Reading a nanobody's grip on a small helical protein

One lysine stands out on this target: two acidic side chains of the nanobody reach it at once, and two greasy ones lie against it. The target is the small subunit of exodeoxyribonuclease 7, part of a bacterial enzyme that degrades single-stranded DNA; the chain used here may be only one domain of it.

Target sequence: MAKTFEEMMQQLESIVKALDDEQVSLEKSIELYEQGVKLSQACQVKLTEAEEKITKLNSTEETTNE
Starting nanobody: QVQLVEYGGGSVQAGGYLRLSCVASGSTGIIEWMGWYRQAPGKERELVASITSLGITNYADSVKGRFTISRDNAKNTVYLQMNSLKPEDTAVYYCAAEVDVLDGEFYWGQGTQVTVSS

Predicted starting complex, target first:
């Protein structure tokens, strides 16, 4: 059981919002950016997995049609 | 290998409050993401609130303004302050953690019952 794509996107949006805060120090901004990049990579993995599942379903559907 | 133990569940009347805590053990560093899920009978679990190691929070729309998540990174402990409780908040509340969000290893506590009577 793992975080859903929607949950990860909401978290990413919150990180981006925090980065836009003009009161954030340089050190904090770097830490937030790193956290955001890492979460973005996790989101990309989920998207790739979904695309692969869709491709597999289409291939299976084609083989059953003739 | 991380173990999560929830505390603070119980019964309360509508309009009341409860404070949950969850202690993580077995991690060699700061846990990057911690959160609270809940599951009411016959429903899918839902993410209620989450917090990162840098203090970035998220809340489900149904609890915004009523629930507050916080954490103590030195103790790997996460808290959920639940105010203005409603019968609809009745559920088993589960603590969850990801040590590293890219590893995909997701840890769960055993859950604590929260019951809100009208």

That lysine is K38. In the starting design, E32 in CDR1 and D100 in CDR3 form salt bridges with it, while V101 and L102 in CDR3 pack against it. Elsewhere, E98 pairs with the target's K3, and CDR2 lies along the helices around S14, I15, L32 and Q35. Residues are numbered straight along each chain, not by an antibody scheme.

Every structure and every effect on binding described here is computed by a prediction model, not measured in a laboratory. Each round tests one or more substitutions on the current lead, the best design so far.

What does V101L do in CDR3, next to the two acids' lysine?

Prediction: the modelled interaction gets much stronger, and V101L joins the current lead. V101 packs only on the target's K38; L101 packs on Q35, K38 and L39. The longer greasy side chain probably covers more of the helix. S50 in CDR2 also gains a hydrogen bond to Q11.

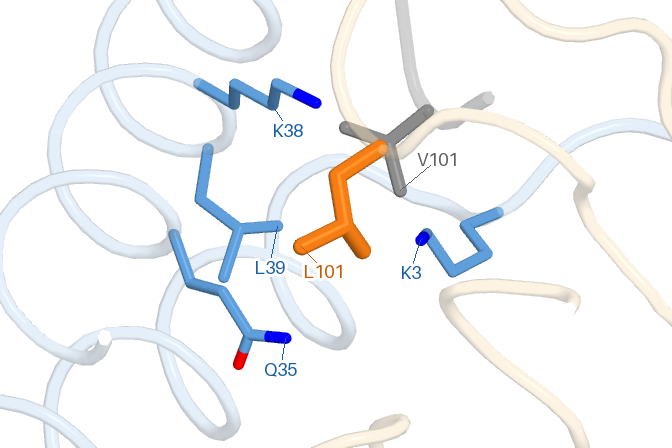
Close-up of V101L with target residues K3, Q35, K38 and L39; the old side chain is gray, the new one orange and the target blue. Only one of the repeated predictions is pictured each time, with dashes for its possible hydrogen bonds; some don't hold up in repeat predictions, and the text doesn't count them.

What if the neighbouring CDR3 leucine is shortened, L102V?

Prediction: this is expected to hurt badly, so L102 stays. L102 packs on the target's K38, Q41 and A42, whereas the model finds no reliable placement for the variant. Valine's shorter reach may be the problem, though without a trustworthy pose that is only a guess.

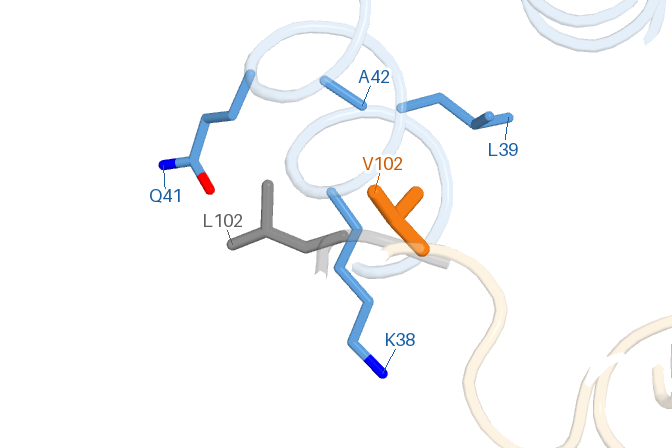
Close-up of L102V with target residues K38, L39, Q41 and A42.

Can CDR2 turn greasier while CDR3 gains a polar side chain, with T52L + N58I + G104N?

Prediction: the trio is far inferior to the current lead by the score and is dropped. T52 packs on the target's Q11 and hydrogen-bonds to Q35; N58 hydrogen-bonds to Q11, S14 and the backbone of Q10; G104 has no steady contact. The variant's pose is too uncertain to read. Leucine and isoleucine cannot replace those side-chain hydrogen bonds, which may matter here, but the three changes cannot be separated.

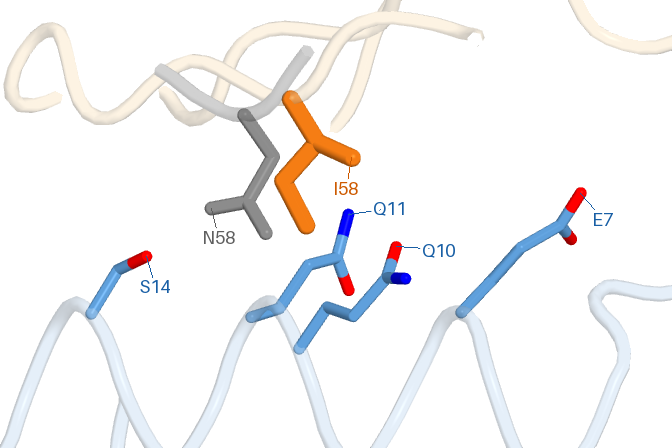
Close-up of N58I with target residues E7, Q10, Q11 and S14.

How does the lead take W33A in CDR1 together with T52L + I56V in CDR2?

Prediction: the combination is expected to hurt, and the lead is unchanged. W33 packs on the target's K3, while A33 has only a glancing contact with Q11. L52 packs on I15 but gives up T52's contacts with Q11 and Q35. V56 still packs on S14 and I15, yet loses L32 and a backbone hydrogen bond to Q11. Valine's smaller size may explain the lost L32 contact; the share of each substitution in the result is unknown.

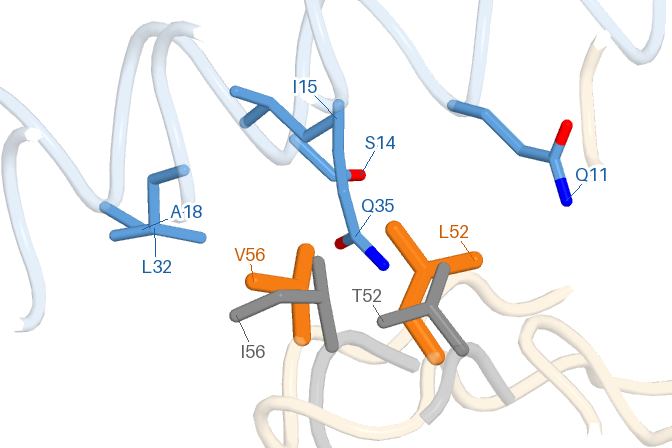
Close-up of I56V and T52L with target residues Q11, S14, I15, A18, L32 and Q35.

Do more polar side chains suit the centre of the site, as in T52S + L54S in CDR2 and L101H in CDR3?

Prediction: binding is strongly weakened, and none of the three is kept. Before the change, T52 touches the target's Q11 and Q35, L54 packs on E31, L32 and Q35 with a backbone hydrogen bond to K28, and L101 packs on Q35, K38 and L39. Afterwards no dependable pose remains. Histidine, more polar than leucine, may suit the packing spot at 101 less well, but the round does not isolate it.

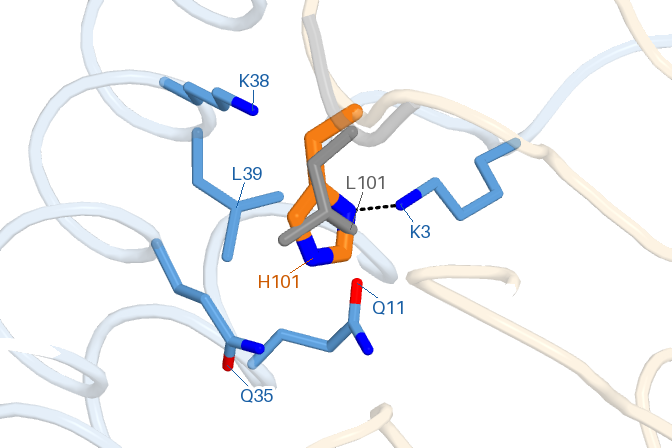
Close-up of L101H with target residues K3, Q11, Q35, K38 and L39.

What happens when three greasy residues turn polar or charged: W33E in CDR1, L54T in CDR2 and L102R in CDR3?

Prediction: the set is predicted to be helpful, and all three enter the current lead. E33 replaces W33's packing on the target's K3 with a salt bridge, and hydrogen-bonds to Q11. T54 keeps L54's packing and its backbone hydrogen bond to K28, and adds a hydrogen bond to Q35. R102 still packs on K38 and Q41, despite sitting near K38's like charge, but loses A42. G104 gains a backbone-to-backbone hydrogen bond with K3, while T52 loses its firm contacts. Threonine's ability to pack and hydrogen-bond at once may contribute; credit cannot be divided.

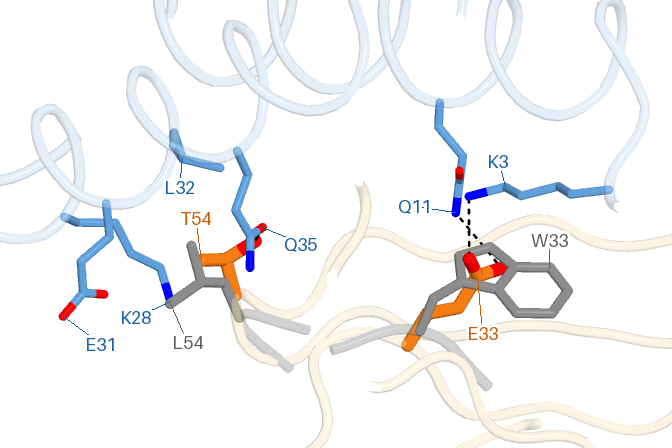
Close-up of L54T and W33E with target residues K3, Q11, K28, E31, L32 and Q35.

Can three adjacent CDR3 residues take close relatives, D100N + L101I + R102K?

Prediction: the modelled interaction gets much weaker, so the originals remain. D100 holds the target's K38 by a salt bridge, L101 packs on Q35, K38 and L39, and R102 packs on K38 and Q41. The replacements have no pose worth interpreting. Asparagine carries no charge and cannot keep the salt bridge, a likely but unisolated cost.

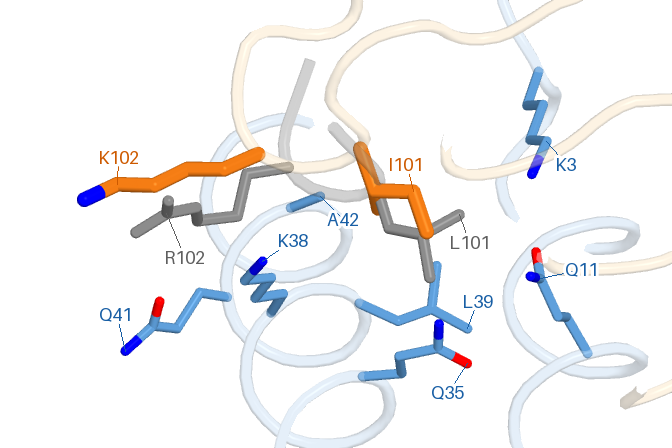
Close-up of L101I and R102K with target residues K3, Q11, Q35, K38, L39, Q41 and A42.

Does G104N, tested alone in CDR3, change the picture?

Prediction: it is predicted to be harmless, roughly level with the lead, which keeps its glycine. G104's backbone-to-backbone hydrogen bond with the target's K3 gives way to a side-chain hydrogen bond to K3's backbone, plus packing on A2, K3 and M8. Meanwhile Y37 loses its hydrogen bond to E7 and E105 its contact with A2. These gains and losses may simply offset each other.

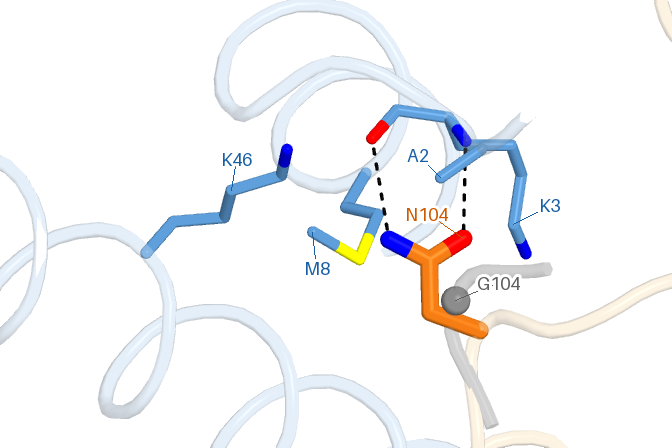
Close-up of G104N with target residues A2, K3, M8 and K46.

What does I56V do in CDR2 when nothing else changes?

Prediction: it is expected to hurt, and I56 stays. Isoleucine packs on the target's S14, I15 and L32; valine keeps the first two but not L32. Losing a little greasy bulk probably accounts for the lost contact and perhaps for the weaker prediction.

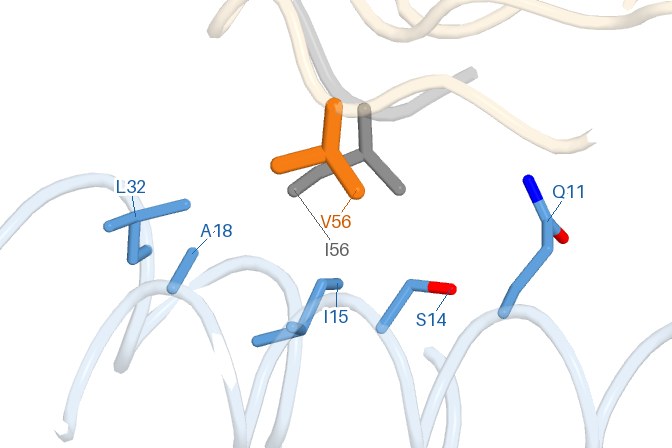
Close-up of I56V with target residues Q11, S14, I15, A18 and L32.

Could T57V in CDR2 pair well with D100W in CDR3?

Prediction: the pair is predicted to be very harmful and goes no further. T57 makes only marginal contact with the target's S14, whereas D100 packs on K38 and forms a salt bridge with it. The model gives no clear arrangement for the variant. Tryptophan is bulky and uncharged, so it cannot restore that ionic contact, which may be the larger loss.

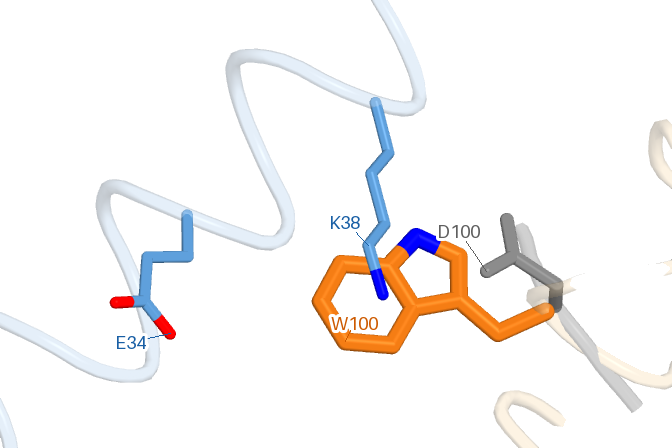
Close-up of D100W, laid onto the earlier design's pose, with target residues E34 and K38.

Is the CDR1 side chain at 33 needed at all, or will E33G do?

Prediction: there is next to no change by the score, and E33 remains in the lead. Glycine gives up both the salt bridge with the target's K3 and the hydrogen bond to Q11. E98 still pairs with K3 and now packs on it too, so the charge at 33 may be partly redundant. N58 also gains a hydrogen bond to S14.

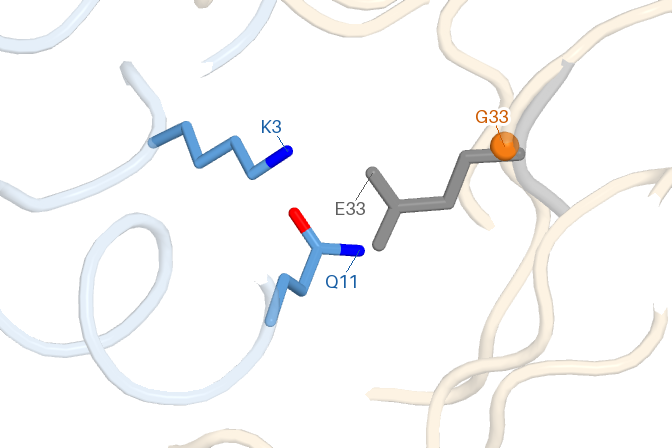
Close-up of E33G with target residues K3 and Q11.

How do S53P in CDR2 and G104Q in CDR3 fare together?

Prediction: the pair is expected to hurt severely, and the lead stands. S53 hydrogen-bonds to the target's Q35, and G104 shares a backbone-to-backbone hydrogen bond with K3. Neither new residue is placed with confidence. Proline's side chain cannot hydrogen-bond to Q35, one possible cost, but glutamine's part is unresolved.

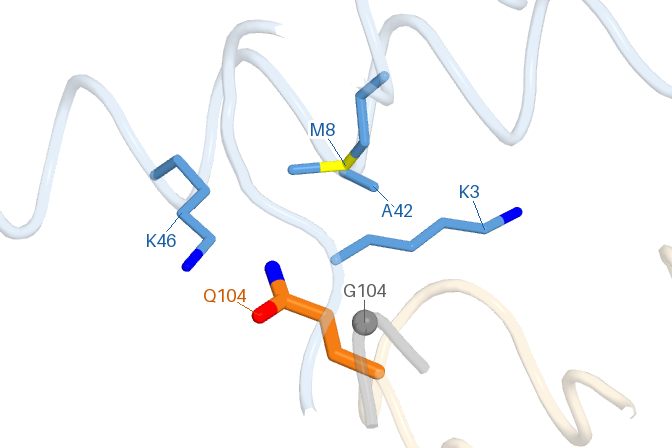
Close-up of G104Q with target residues K3, M8, A42 and K46.

Can I56V + N58T in CDR2 be balanced by R102K in CDR3?

Prediction: the trio is inferior by the score and is not adopted. V56 again loses the target's L32. T58 looks busier than N58, packing on Q10 and Q11 and hydrogen-bonding to S14 rather than Q10. K102 keeps K38 but loses Q41. R45 gains a salt bridge with E7, yet T54 loses its packing on E31 and L32. The reduced greasy contact with L32 may outweigh the polar gains, though the three substitutions are not separated.

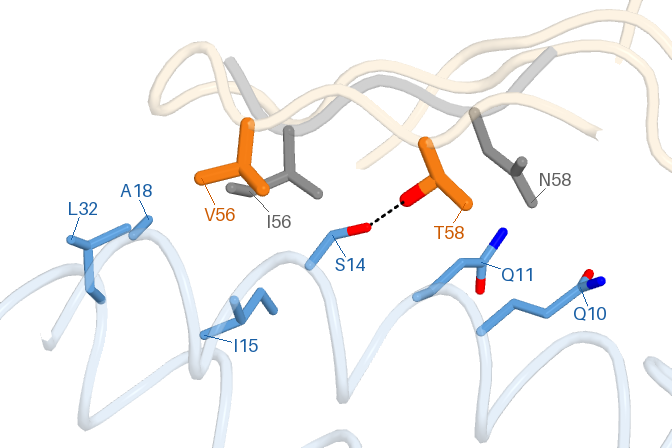
Close-up of I56V and N58T with target residues Q10, Q11, S14, I15, A18 and L32.

Will a shorter acid in CDR1 and an aromatic ring in CDR2 work, as E32D + S53F?

Prediction: binding is predicted to weaken greatly, so both originals stay. E32 packs on and forms a salt bridge with the target's K38, while S53 hydrogen-bonds to Q35. The variant's contacts cannot be read with confidence. Aspartate has the same charge but a shorter reach, which may not be enough for K38; phenylalanine's effect is equally possible.

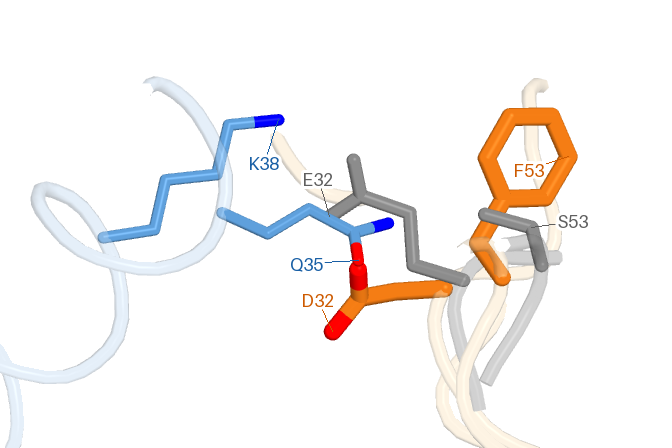
Close-up of E32D and S53F, laid onto the earlier design's pose, with target residues Q35 and K38.

What if an acid is added in CDR2 and another is shortened in CDR3, T54E + E98D?

Prediction: the modelled interaction is much weaker, and neither change is carried forward. E54 does gain a salt bridge with the target's K28, but it sits near the like charge of E31 and loses T54's packing on L32 and hydrogen bond to Q35. D98 has only a faint contact with K3 in place of a salt bridge, and D100 loses K38 altogether. Repulsion from E31 may offset the new pairing.

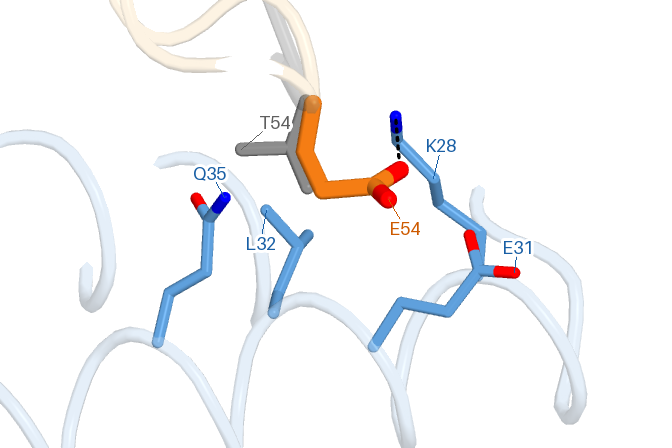
Close-up of T54E with target residues K28, E31, L32 and Q35.

Do aromatic rings suit CDR2 and CDR3, as I56F + R102Y?

Prediction: the pair is far inferior by the score, leaving the lead as it was. I56 packs on the target's S14, I15 and L32, and R102 on K38 and Q41. No settled pose emerges for the replacements. Phenylalanine may be too large for the space isoleucine occupies, but tyrosine's share is unknown.

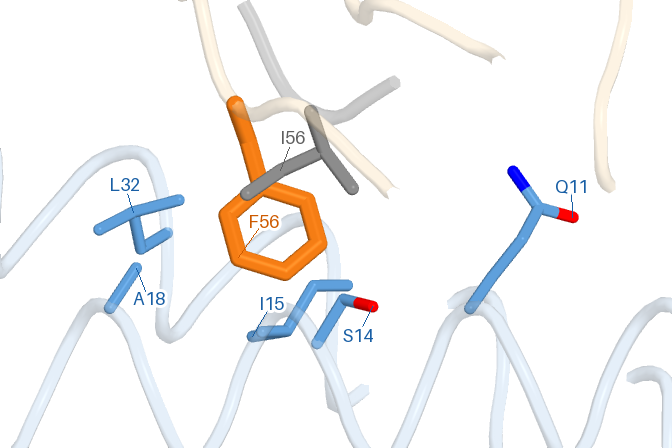
Close-up of I56F with target residues Q11, S14, I15, A18 and L32.

What do T52L + N58I do in CDR2 on this lead, with G104 left as glycine?

Prediction: the pair is expected to help, and both substitutions join the current lead. T52 only grazes the target's Q11 and Q35, whereas L52 packs on Q35. I58 trades N58's hydrogen bond to Q10 for packing on E7, Q10 and Q11, and S50 regains its hydrogen bond to Q11. Larger greasy side chains probably cover more surface here. The same pair was in a failing trio on an earlier lead; why it now fares better is not clear from the contacts.

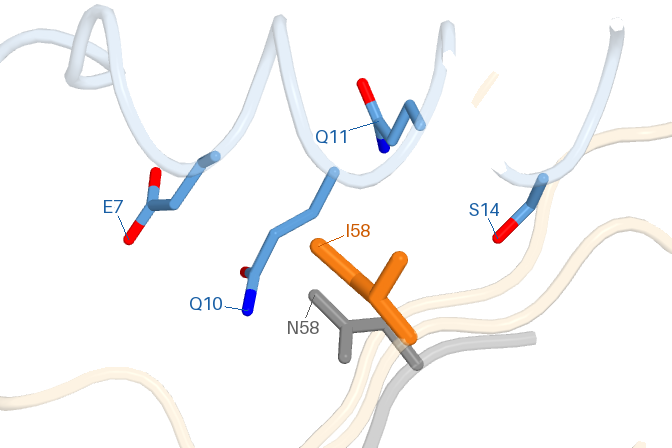
Close-up of N58I with target residues E7, Q10, Q11 and S14.

Does position 58 in CDR2 require a greasy residue, or can I58Q stand in?

Prediction: the score barely moves, so the substitution looks harmless and the lead keeps I58. Glutamine packs only on the target's Q10, losing E7 and Q11. Its polar end may be tolerated among polar neighbours, but the contacts alone do not explain why so little is lost.

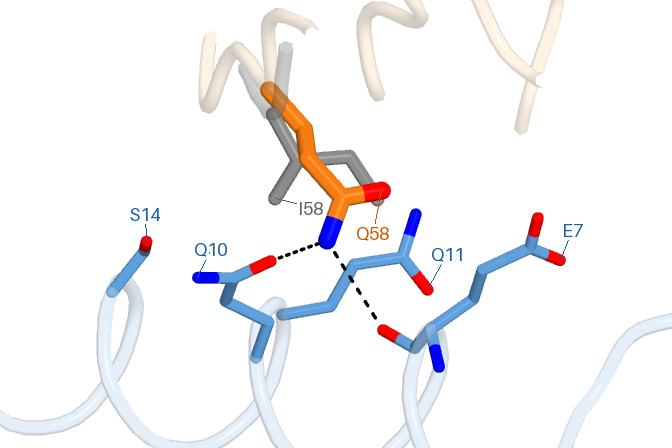
Close-up of I58Q with target residues E7, Q10, Q11 and S14.

Can CDR2 be reshuffled with L52I + T54L?

Prediction: this is expected to hurt badly, and the lead does not change. I52 packs on the target's Q11 instead of Q35. L54 packs on K28, E31, L32 and Q35, but the backbone hydrogen bond to K28 and the side-chain one to Q35 are gone. Leucine cannot form the latter, a plausible part of the loss, though I52 may contribute as well.

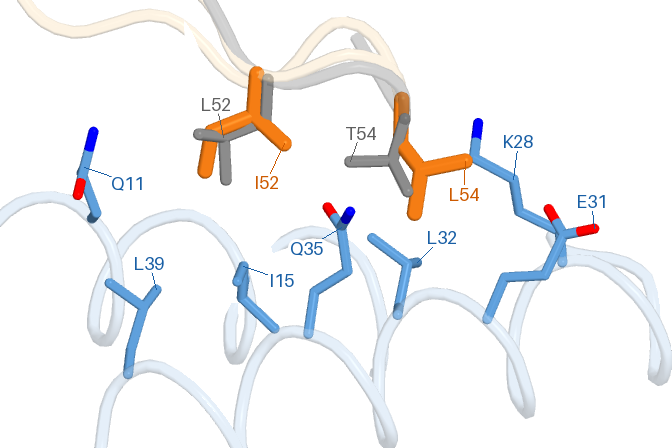
Close-up of T54L and L52I with target residues Q11, I15, K28, E31, L32, Q35 and L39.

The best design overall therefore carries W33E, T52L, L54T, N58I, V101L and L102R, and is predicted to bind far better than the starting one.

Final nanobody: QVQLVEYGGGSVQAGGYLRLSCVASGSTGIIEEMGWYRQAPGKERELVASILSTGITIYADSVKGRFTISRDNAKNTVYLQMNSLKPEDTAVYYCAAEVDLRDGEFYWGQGTQVTVSS

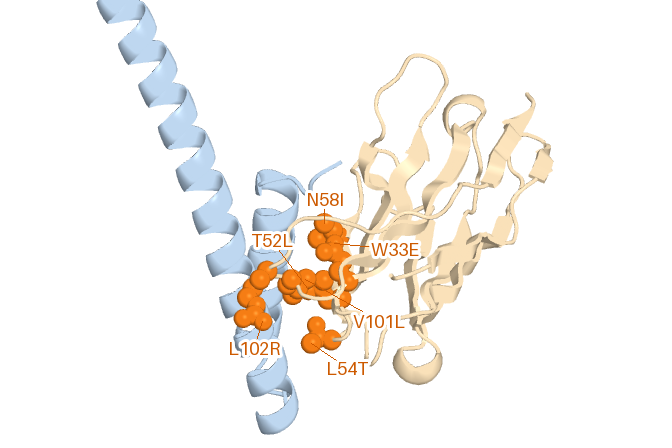
The whole final complex, with the target in pale blue, the binder in pale orange and the side chains that differ from the start as orange spheres.

What does this target want from a binder? The predictions favor acids facing its lysines: E32 and D100 on K38, and E98 on K3. Every round that altered one of these did badly, but always alongside another change, so their individual value is likely, not proven. E33 also pairs with K3, yet glycine there scores about the same.

Between those charges, the predictions favor well-fitted greasy side chains. Leucine at 101 is clearly preferred to valine, and isoleucine at 56 to valine; phenylalanine at 56 appeared only in a failing pair. Leucine at 52 helped alongside I58, though its benefit seems to depend on the rest of the design. Position 58 is more forgiving, since glutamine nearly matches isoleucine.

Position 54 seems to suit a small side chain that both packs and hydrogen-bonds, as threonine does beside Q35, and S53 may be best left alone. At 102, valine was clearly poor in the early lead, while arginine arrived in a successful set despite its nearness to K38. Glycine at 104 can become asparagine at little predicted cost in the later lead.

The things to avoid are trimming I56, adding an acid near E31, and giving up the charges that face K38 and K3. The last two cautions rest on combined substitutions, so they are the ones most worth testing singly.